# Side-chain swaps in an antibody Fv against an Asaia UPF0033 domain-containing protein

A loop glutamate, met by both antibody chains at once, is the most distinctive residue of this site on the UPF0033 domain-containing protein from Asaia. The site also includes strands that mix charged and hydrophobic side chains. All structures and binding effects described here are computed predictions, not experimental results.

Target sequence: MSVQIIDITDKTCPMTTVYVRLALDRSQIGQDLVVLLRGEETRRNVLTLLETLGQKAEWEVAENPVESDYRIALCKS

Starting Fv: VH: QITLKESGPTLVKPTQTLTLTCTFSGFDVSKSVWRISWIRQPPGKALEWLASIAYSDKKYYNPSLKSRLTVTKDTSKNQVVLTMTNMDPVDTATYYCARLFLTIIKYWGQGTLVTVSS VL: DIQMTQSPSSLSTSVGDRVTITCRASQDIDNYLAWYQQKPGKAPKLLIYDATNLRSGVASRFSGSGSGTDFTFTISSLQPEDVATYFCQQYDDYPYTFGQGTKLEIK

This is the structural model for those sequences.
């Protein structure tokens, strides 16, 4: 079972949500996705985008801080 | 503080159906991406994954047991229910429910020992 | 099904020793491998995920390495509280499968 990684750790607003939306649009229903990101504002903006698009998601503080600050998980619906 | 707790009978007779309930808390069930897995461990033996259910109602079953297993959810009660038919003494085990972050098992319940005997 | 072969099955060693446990997958599972600690009568505790990533709050003496089919779990300096059974789990493909475990004891 593969997980598609959407890495926006090097992006700034508005490109953060643009990249997430593009990747989500290209993924199939049922695809597991994880968004890697930095900063609380970016986390809130991505979660708001996902909610607006009807996608349920959750987040956690990343356990590998070299990789990212936060991880957002969803299964495209 | 995500928590999970297994509940159900601790003693079952052969051929009976086992029903176990996993009650979970510590996350917003209506807004979260969650998956709950059922995993068992016979005394002194390896863990065996049984079934998983996602918030979306997607279900996964161990193929070796799929004819005996049903997993369902009741989001209003924060519960997932496992049903396993035709119990046999070899099914004696500690049964765990666990919560995943995507595919990784991060939170385990305390487990409940189910003994199958006459 | 992906079989997980773990060795050794038991290990008895001294406080301060380096402990090495191996896990081999019957097919390439990339890095989709977790290591758990389980003490008697308790649920498993996740220590390492994605083969090498230490879970938050887990002591730094624990580490994991490997990818593909061969994986290694290491305790750099064994402590008395590390007495437990350790096992690997793959999550690359269904059904998820576990190693039989390594029972670790102190001499």
């Amino acid at each position: 079972m593969s997980v598609q990684i959407i890495d926006i750790t090097d992006k700034t607003c508005p490109m953060t949500t643009v990249y997430v939306r593009l990747a989500l649009d290209r993924s199939q229903i049922g695809q597991d996705l994880v968004v890697l990101l930095r900063g609380e504002e970016t986390r809130r903006n991505v979660l708001t985008l996902l909610e607006t698009l009807g996608q349920k998601a959750e987040w956690e503080v990343a356990e590998n801080p070299v990789e990212s600050d936060y991880r957002i998980a969803l299964c495209k619906s | 503080q995500i928590t999970l707790k297994e509940s159900g009978p601790t003693l079952v007779k052969p051929t009976q159906t086992l029903t176990l309930t996993c009650t979970f808390s510590g996350f917003d069930v209506s807004k979260s991406v969650w998956r709950i897995s059922w995993i068992r461990q016979p005394p002194g033996k390896a863990l065996e994954w049984l079934a998983s259910i996602a918030y979306s109602d997607k279900k996964y079953y161990n193929p070796s047991l799929k004819s005996r297993l049903t997993v369902t959810k009741d989001t209003s009660k924060n519960q997932v229910v496992l049903t396993m038919t035709n119990m046999d003494p070899v099914d004696t085990a500690t049964y765990y429910c666990a919560r995943l972050f995507l595919t990784i098992i991060k939170y385990w319940g305390q487990g409940t020992l189910v003994t199958v005997s006459s | 099904d992906i079989q997980m072969t773990q060795s050794p099955s038991s290990l008895s060693t001294s406080v301060g020793d380096r402990v090495t446990i191996t896990c081999r997958a019957s097919q390439d599972i990339d890095n989709y491998l977790a290591w758990y600690q389980q003490k008697p009568g308790k649920a498993p505790k996740l220590l390492i995920y994605d083969a090498t990533n230490l879970r938050s709050g887990v002591a730094s003496r624990f580490s994991g390495s490997g990818s593909g089919t061969d994986f290694t779990f290491t305790i750099s300096s064994l402590q008395p509280e590390d007495v437990a059974t350790y096992f690997c789990q793959q999550y690359d493909d269904y059904p998820y499968t576990f190693g039989q475990g390594t029972k670790l004891e102190i001499k």

Binder residues are marked HC (heavy chain) or LC (light chain), and unmarked residues belong to the target. Numbering is sequential along each chain. Each variant is made from, and compared with, the best design so far, called the reference.

## 1. HC Tyr55 to Met and HC Leu102 to Val

This pair of swaps is predicted to bind worse. In the reference, HC Tyr55 in CDR-H2 lies against Lys56 and hydrogen-bonds to the Cys75 backbone, while HC Leu102 in CDR-H3 contacts Val3, Asp32 and Ala73. The variant has no reliable modelled placement, so the lost ring, the shorter aliphatic side chain or both may be responsible.

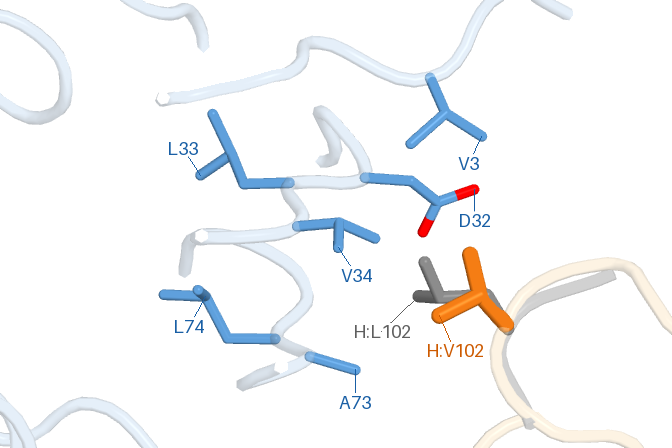
HC Leu102 to Val near Val3, Asp32, Val34 and Ala73, with the old side chain gray, the new one orange and target residues blue. Dashes in these pictures mark polar contacts in a single prediction; the text goes by what most predictions agree on, which may be fewer bonds.

## 2. HC Leu102 to His and LC Tyr94 to Leu

Predicted affinity is lower with these two swaps, and the bound arrangement is uncertain. Polar histidine may suit Val3 and Ala73 less well than leucine does. However, LC Tyr94 in CDR-L3 also gives up the ring that rests on Met1, and the effects cannot be separated.

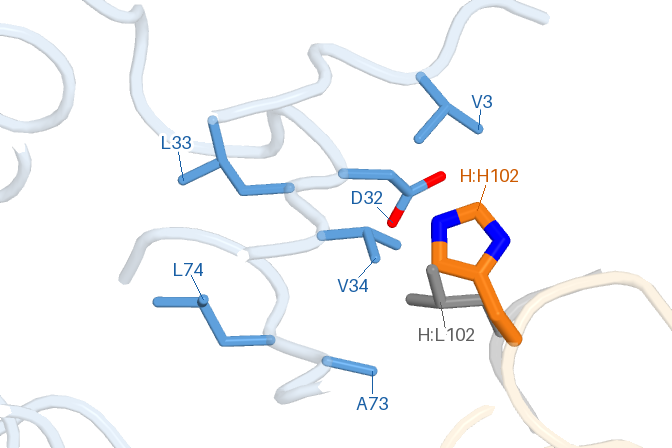
HC Leu102 to His near Val3, Asp32, Val34 and Ala73.

## 3. LC Arg55 to Leu

The leucine variant is a poorer predicted binder. LC Arg55 in CDR-L2 only grazes Glu63, and no dependable structure emerges after the swap. Its positive charge may complement this acidic region even without a salt bridge.

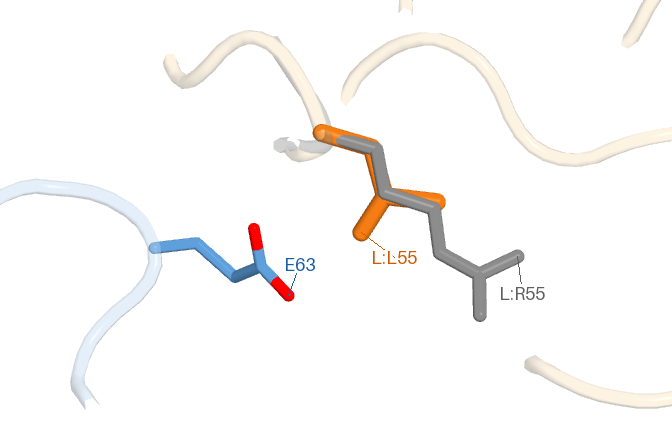
LC Arg55 to Leu, shown with Glu63.

## 4. HC Arg35 to Gln and LC Tyr49 to Lys

Together, these swaps lower predicted affinity. HC Arg35 in CDR-H1 forms a salt bridge with Asp32 that neutral glutamine cannot reproduce, and the framework residue LC Tyr49 lies against Glu63. Lysine could in principle pair with that glutamate, but the variant's placement is too uncertain to tell.

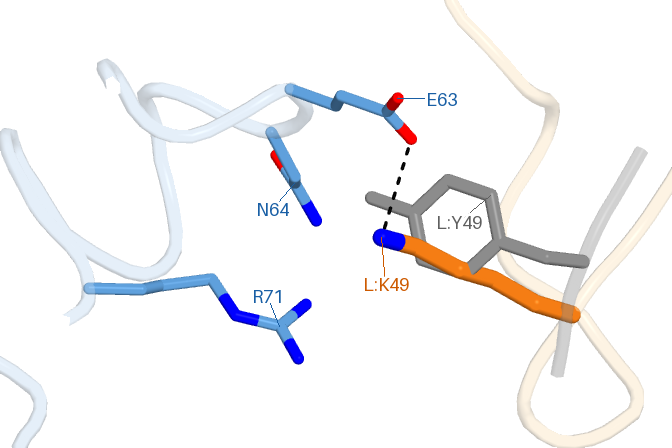
LC Tyr49 to Lys near Glu63, Asn64 and Arg71.

## 5. LC Tyr91 to Arg

With arginine here, the Fv is predicted to bind worse. LC Tyr91 in CDR-L3 makes only marginal contact with Met1, and the variant cannot be placed reliably, so the contacts do not explain the result.

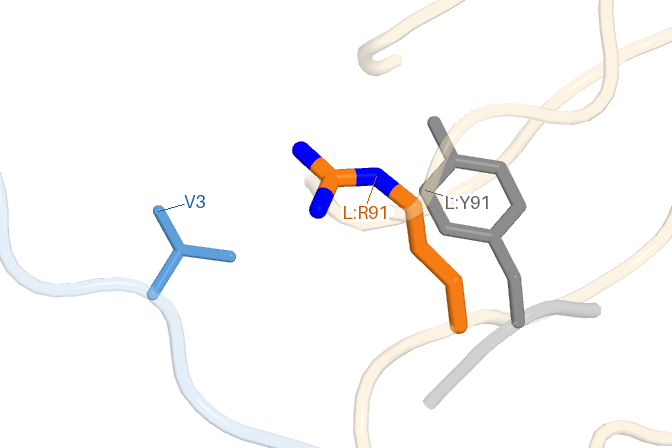
LC Tyr91 to Arg, shown with Val3.

## 6. HC Arg35 to Asn and LC Tyr94 to Thr

This combination is a poorer predicted binder, with no well-defined complex. It removes both the charge that pairs with Asp32 and an aromatic ring beside Met1. The result fits a need for a cation at HC position 35, although it does not isolate that swap.

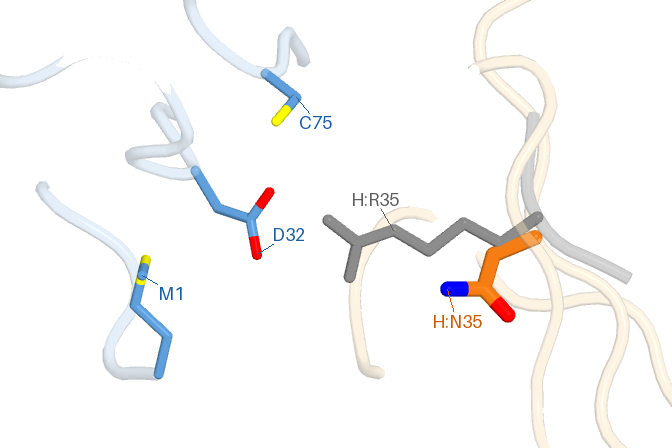
HC Arg35 to Asn near Met1, Asp32 and Cys75.

## 7. HC Tyr55 to Asp and HC Phe101 to Thr

Predicted affinity is lower when both rings are replaced. HC Phe101 in CDR-H3 spans Glu58, Glu60, Arg71 and Ala73, while HC Tyr55 covers Lys56. The new contacts are uncertain, but small polar side chains probably cannot cover as much surface. The starting Fv remains the reference.

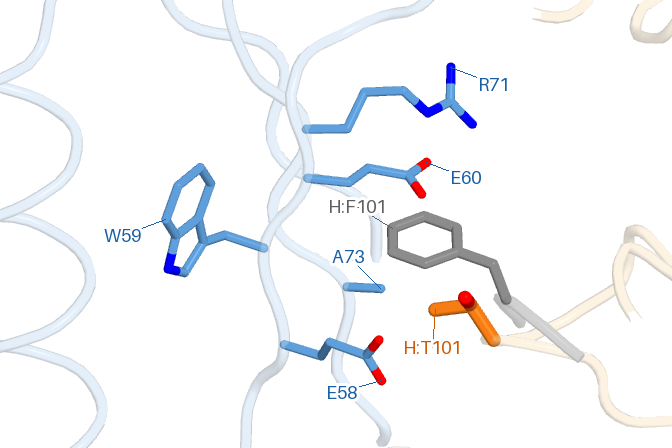
HC Phe101 to Thr near Glu58, Trp59, Glu60, Arg71 and Ala73.

## 8. HC Val33 to Pro

The proline variant is predicted to bind better and becomes the reference. This CDR-H1 position keeps its contacts with Lys56, Ala57 and Glu58, and HC Phe101 now reaches Trp59. Proline restricts the backbone, so it may hold the loop in a shape that fits this stretch of the target.

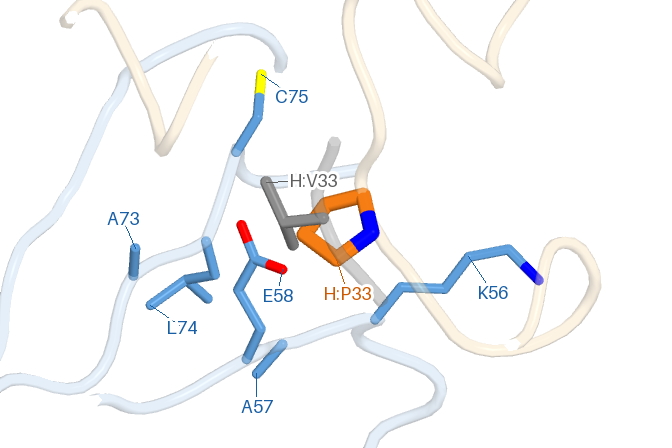
HC Val33 to Pro near Lys56, Ala57, Glu58 and Leu74.

## 9. HC Arg35 to Lys

Predicted affinity is essentially unchanged with lysine, and the reference keeps arginine. The salt bridge to Asp32 persists, suggesting that charge matters more here than side-chain shape. HC Pro33 gains contact with Leu74 and HC Thr103 with Val3, while HC Leu102 trades Asp32 for Val34 and HC Phe101 leaves Trp59.

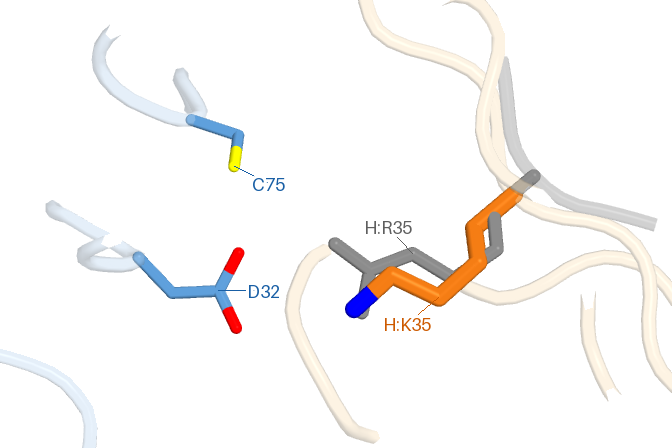
HC Arg35 to Lys, shown with Asp32 and Cys75.

## 10. HC Ser32 to Thr and HC Tyr55 to Phe

The double swap gives a better predicted binder, and both changes are carried forward. Whereas HC Ser32 only brushes Lys56, threonine, with its extra methyl group, rests on Glu58. HC Phe55 lacks the hydroxyl for a hydrogen bond to Cys75 but lies against both that residue and Lys56.

HC Lys31 also gains a backbone-to-backbone hydrogen bond with Ala57, and HC Pro33 reaches Leu74. HC Leu102 shifts from Asp32 to Val34, and LC Ser56 loses its backbone hydrogen bond to Glu63. Closer seating of CDR-H1 is a plausible explanation, though neither swap can be credited alone.

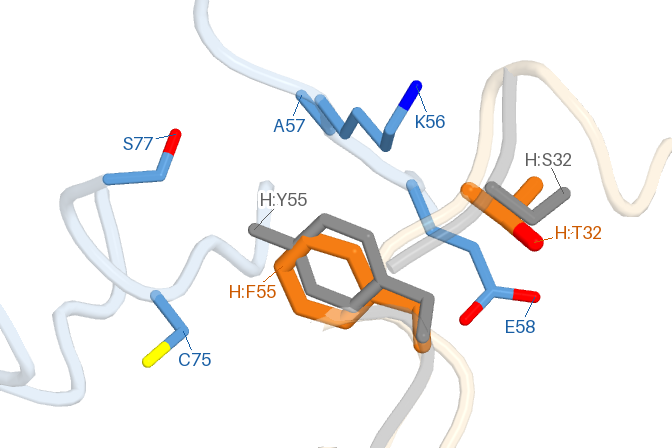
HC Tyr55 to Phe and HC Ser32 to Thr near Lys56, Ala57, Glu58 and Cys75.

## 11. LC Ser56 to Arg

This variant is predicted to bind about as well as the reference, so serine stays. Serine in CDR-L2 sits against Glu63, whereas arginine contacts Val61, hydrogen-bonds to the Ala62 backbone and bonds to Glu63 through its own backbone. The cost of ordering a long, flexible side chain may offset these additions.

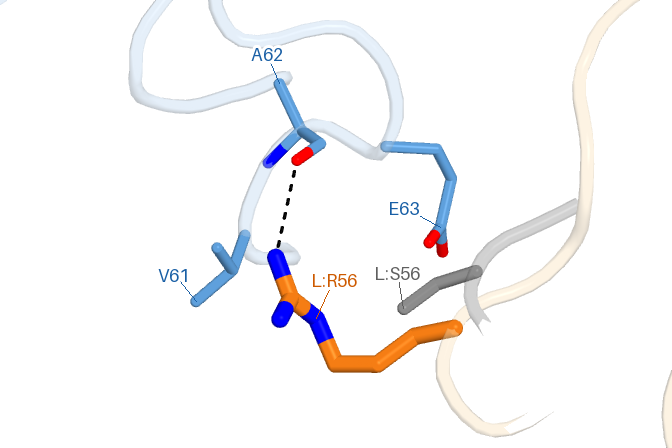
LC Ser56 to Arg near Val61, Ala62 and Glu63.

## 12. HC Pro33 to Ile

Isoleucine makes a poorer predicted binder. It keeps Lys56 and Leu74 and adds Ala73, but loses Ala57 and Glu58, which both valine and proline contact. Elsewhere, HC Leu102 returns from Val34 to Asp32, and Glu63 loses a hydrogen bond from LC Tyr49 while regaining one from the LC Ser56 backbone. Greater bulk and a freer backbone may reposition CDR-H1.

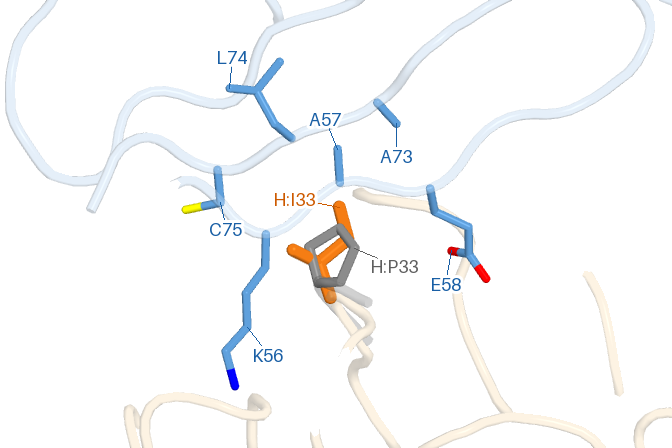
HC Pro33 to Ile near Lys56, Ala57, Glu58, Ala73 and Leu74.

## 13. LC Asn53 to Ile

Predicted affinity is higher with isoleucine, which joins the reference. The asparagine in CDR-L2 scarcely reaches Asn64, but its replacement lies against both Glu63 and Asn64. LC Ser56 also gains backbone and side-chain hydrogen bonds to Glu63. A branched nonpolar group may cover the carbon portions of these polar target residues and steady their loop for hydrogen bonding.

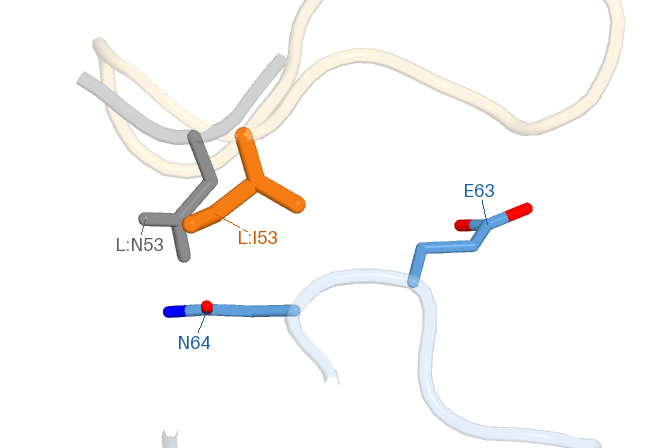
LC Asn53 to Ile, shown with Glu63 and Asn64.

## 14. HC Ser30 to Pro

Proline here leaves predicted affinity about the same and is not adopted. The hydrogen bond from this position's backbone to Lys56 survives, and HC Leu102 gains contact with Val3. An interaction made through the backbone may explain why the side chain can change.

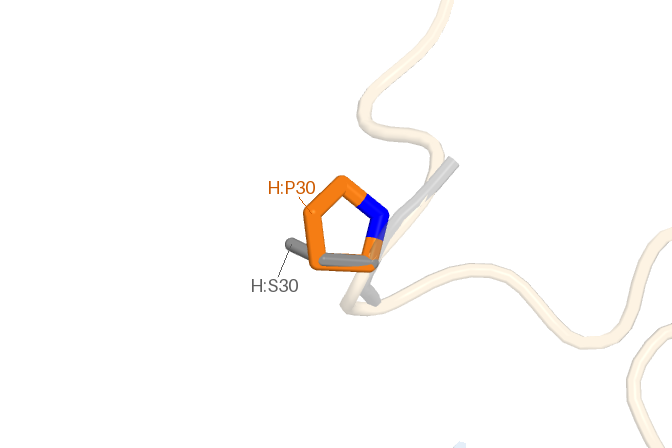
HC Ser30 to Pro, with no target residue close enough to be drawn.

## 15. HC Ser30 to Glu and HC Ser56 to Asn

The Fv with both swaps is predicted to bind better and becomes the reference. HC Glu30 keeps the backbone hydrogen bond to Lys56, and HC Asn56 in CDR-H2 just reaches Cys75, where serine has no steady target contact. Attraction between the new carboxylate and Lys56 may help, but no salt bridge is seen, and these small contact changes leave the cause open.

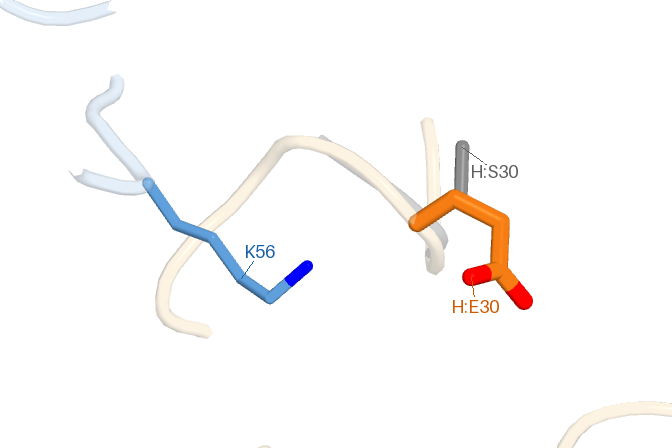
HC Ser30 to Glu, shown with Lys56.

## 16. LC Arg55 to Asn

Predicted affinity is lower for the asparagine variant. Old and new side chains alike only skim Glu63. LC Ile53 loses contact with Asn64, although LC Tyr94 and LC Tyr96 gain contact with Met1. Since nonpolar leucine and polar asparagine both fare worse, the arginine's charge, or its support of CDR-L2, probably matters.

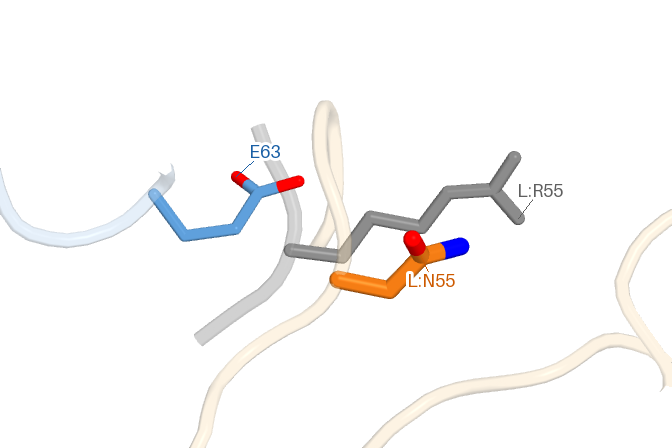
LC Arg55 to Asn, shown with Glu63.

## 17. LC Tyr91 to Leu

This swap yields a poorer predicted binder. The tyrosine has no steady target contact in the current reference, and leucine only grazes Met1, yet LC Ile53 loses its contact with Glu63. The ring may therefore act indirectly, by supporting neighbouring binder loops.

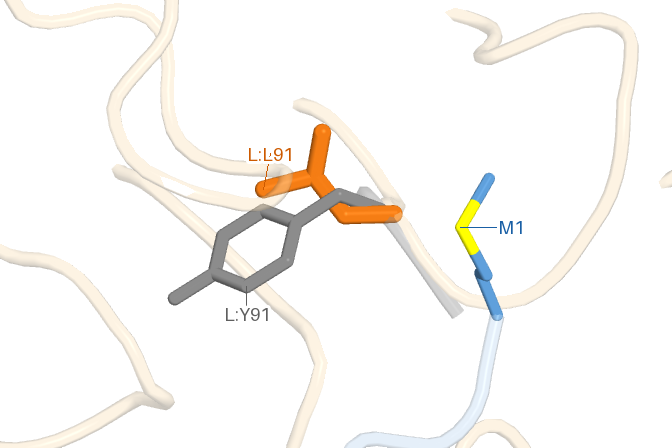
LC Tyr91 to Leu, shown with Met1.

## 18. LC Leu54 to Val and LC Tyr91 to Ile

The paired variant is predicted to bind worse, and the reference stands. LC position 54 stays at the fringe of Glu63, and LC position 91 still lacks a steady target contact, but LC Ile53 and LC Ser56 no longer rest against Glu63. This again suggests an indirect effect on CDR-L2, which either swap could cause.

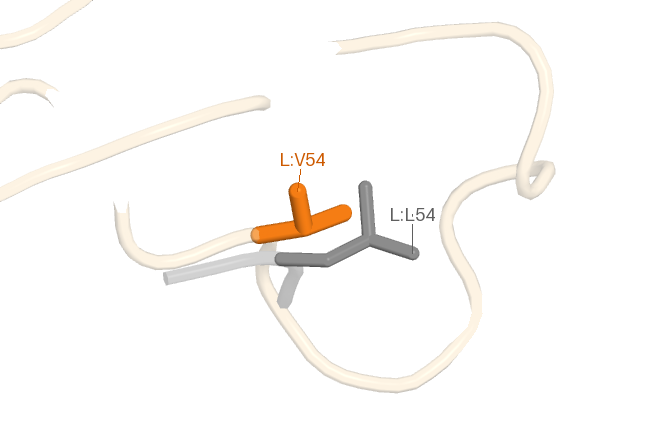
LC Leu54 to Val, with no target residue near enough to be drawn.

## The best design and what the target favors

Variant 15 ranks highest and is predicted to bind far better than the starting Fv. It differs from the start by HC Glu30, HC Thr32, HC Pro33, HC Phe55, HC Asn56 and LC Ile53.

Final Fv: VH: QITLKESGPTLVKPTQTLTLTCTFSGFDVEKTPWRISWIRQPPGKALEWLASIAFNDKKYYNPSLKSRLTVTKDTSKNQVVLTMTNMDPVDTATYYCARLFLTIIKYWGQGTLVTVSS VL: DIQMTQSPSSLSTSVGDRVTITCRASQDIDNYLAWYQQKPGKAPKLLIYDATILRSGVASRFSGSGSGTDFTFTISSLQPEDVATYFCQQYDDYPYTFGQGTKLEIK

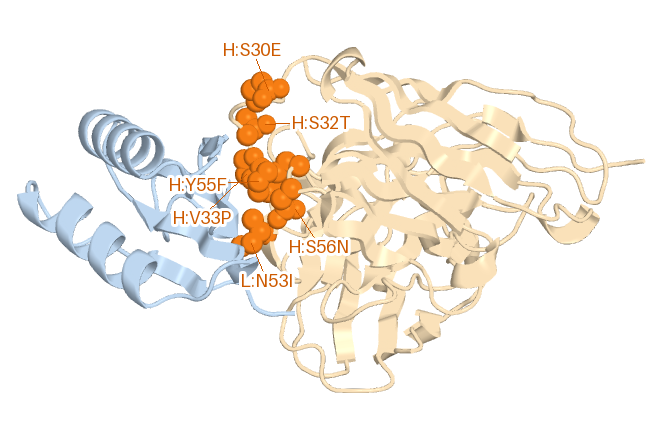
The whole final complex, with the target pale blue, the binder pale orange and side chains that differ from the start as orange spheres.

The predictions favor a CDR-H1 that fits closely along Lys56 to Glu58, with backbone hydrogen bonds from HC Glu30 and HC Lys31 and a compact proline at HC position 33. HC Thr32 with HC Phe55, and HC Glu30 with HC Asn56, are supported only as pairs. The target's acidic side chains are met by cations: arginine or lysine at HC position 35 for Asp32, HC Arg99 for Glu58, and HC Lys106 for Glu60 and Glu63. The last two cations are not varied, and neither is LC Asp92, whose backbone bonds to that of Met1.

Aromatic rings at HC positions 55 and 101 and leucine at HC position 102 cover the strands and their edge, although evidence for these preferences comes from double swaps. At Glu63, the predictions favor nonpolar contact from LC Ile53 alongside hydrogen bonds from LC Tyr49 and LC Ser56.

The predictions disfavor isoleucine in place of HC Pro33, and combinations that neutralize HC Arg35, replace HC Leu102 or remove the heavy chain's contacting rings. They also favor keeping LC Arg55 and LC Tyr91, whose tested replacements all accompany lower predicted affinity even though these residues have little or no contact with the target.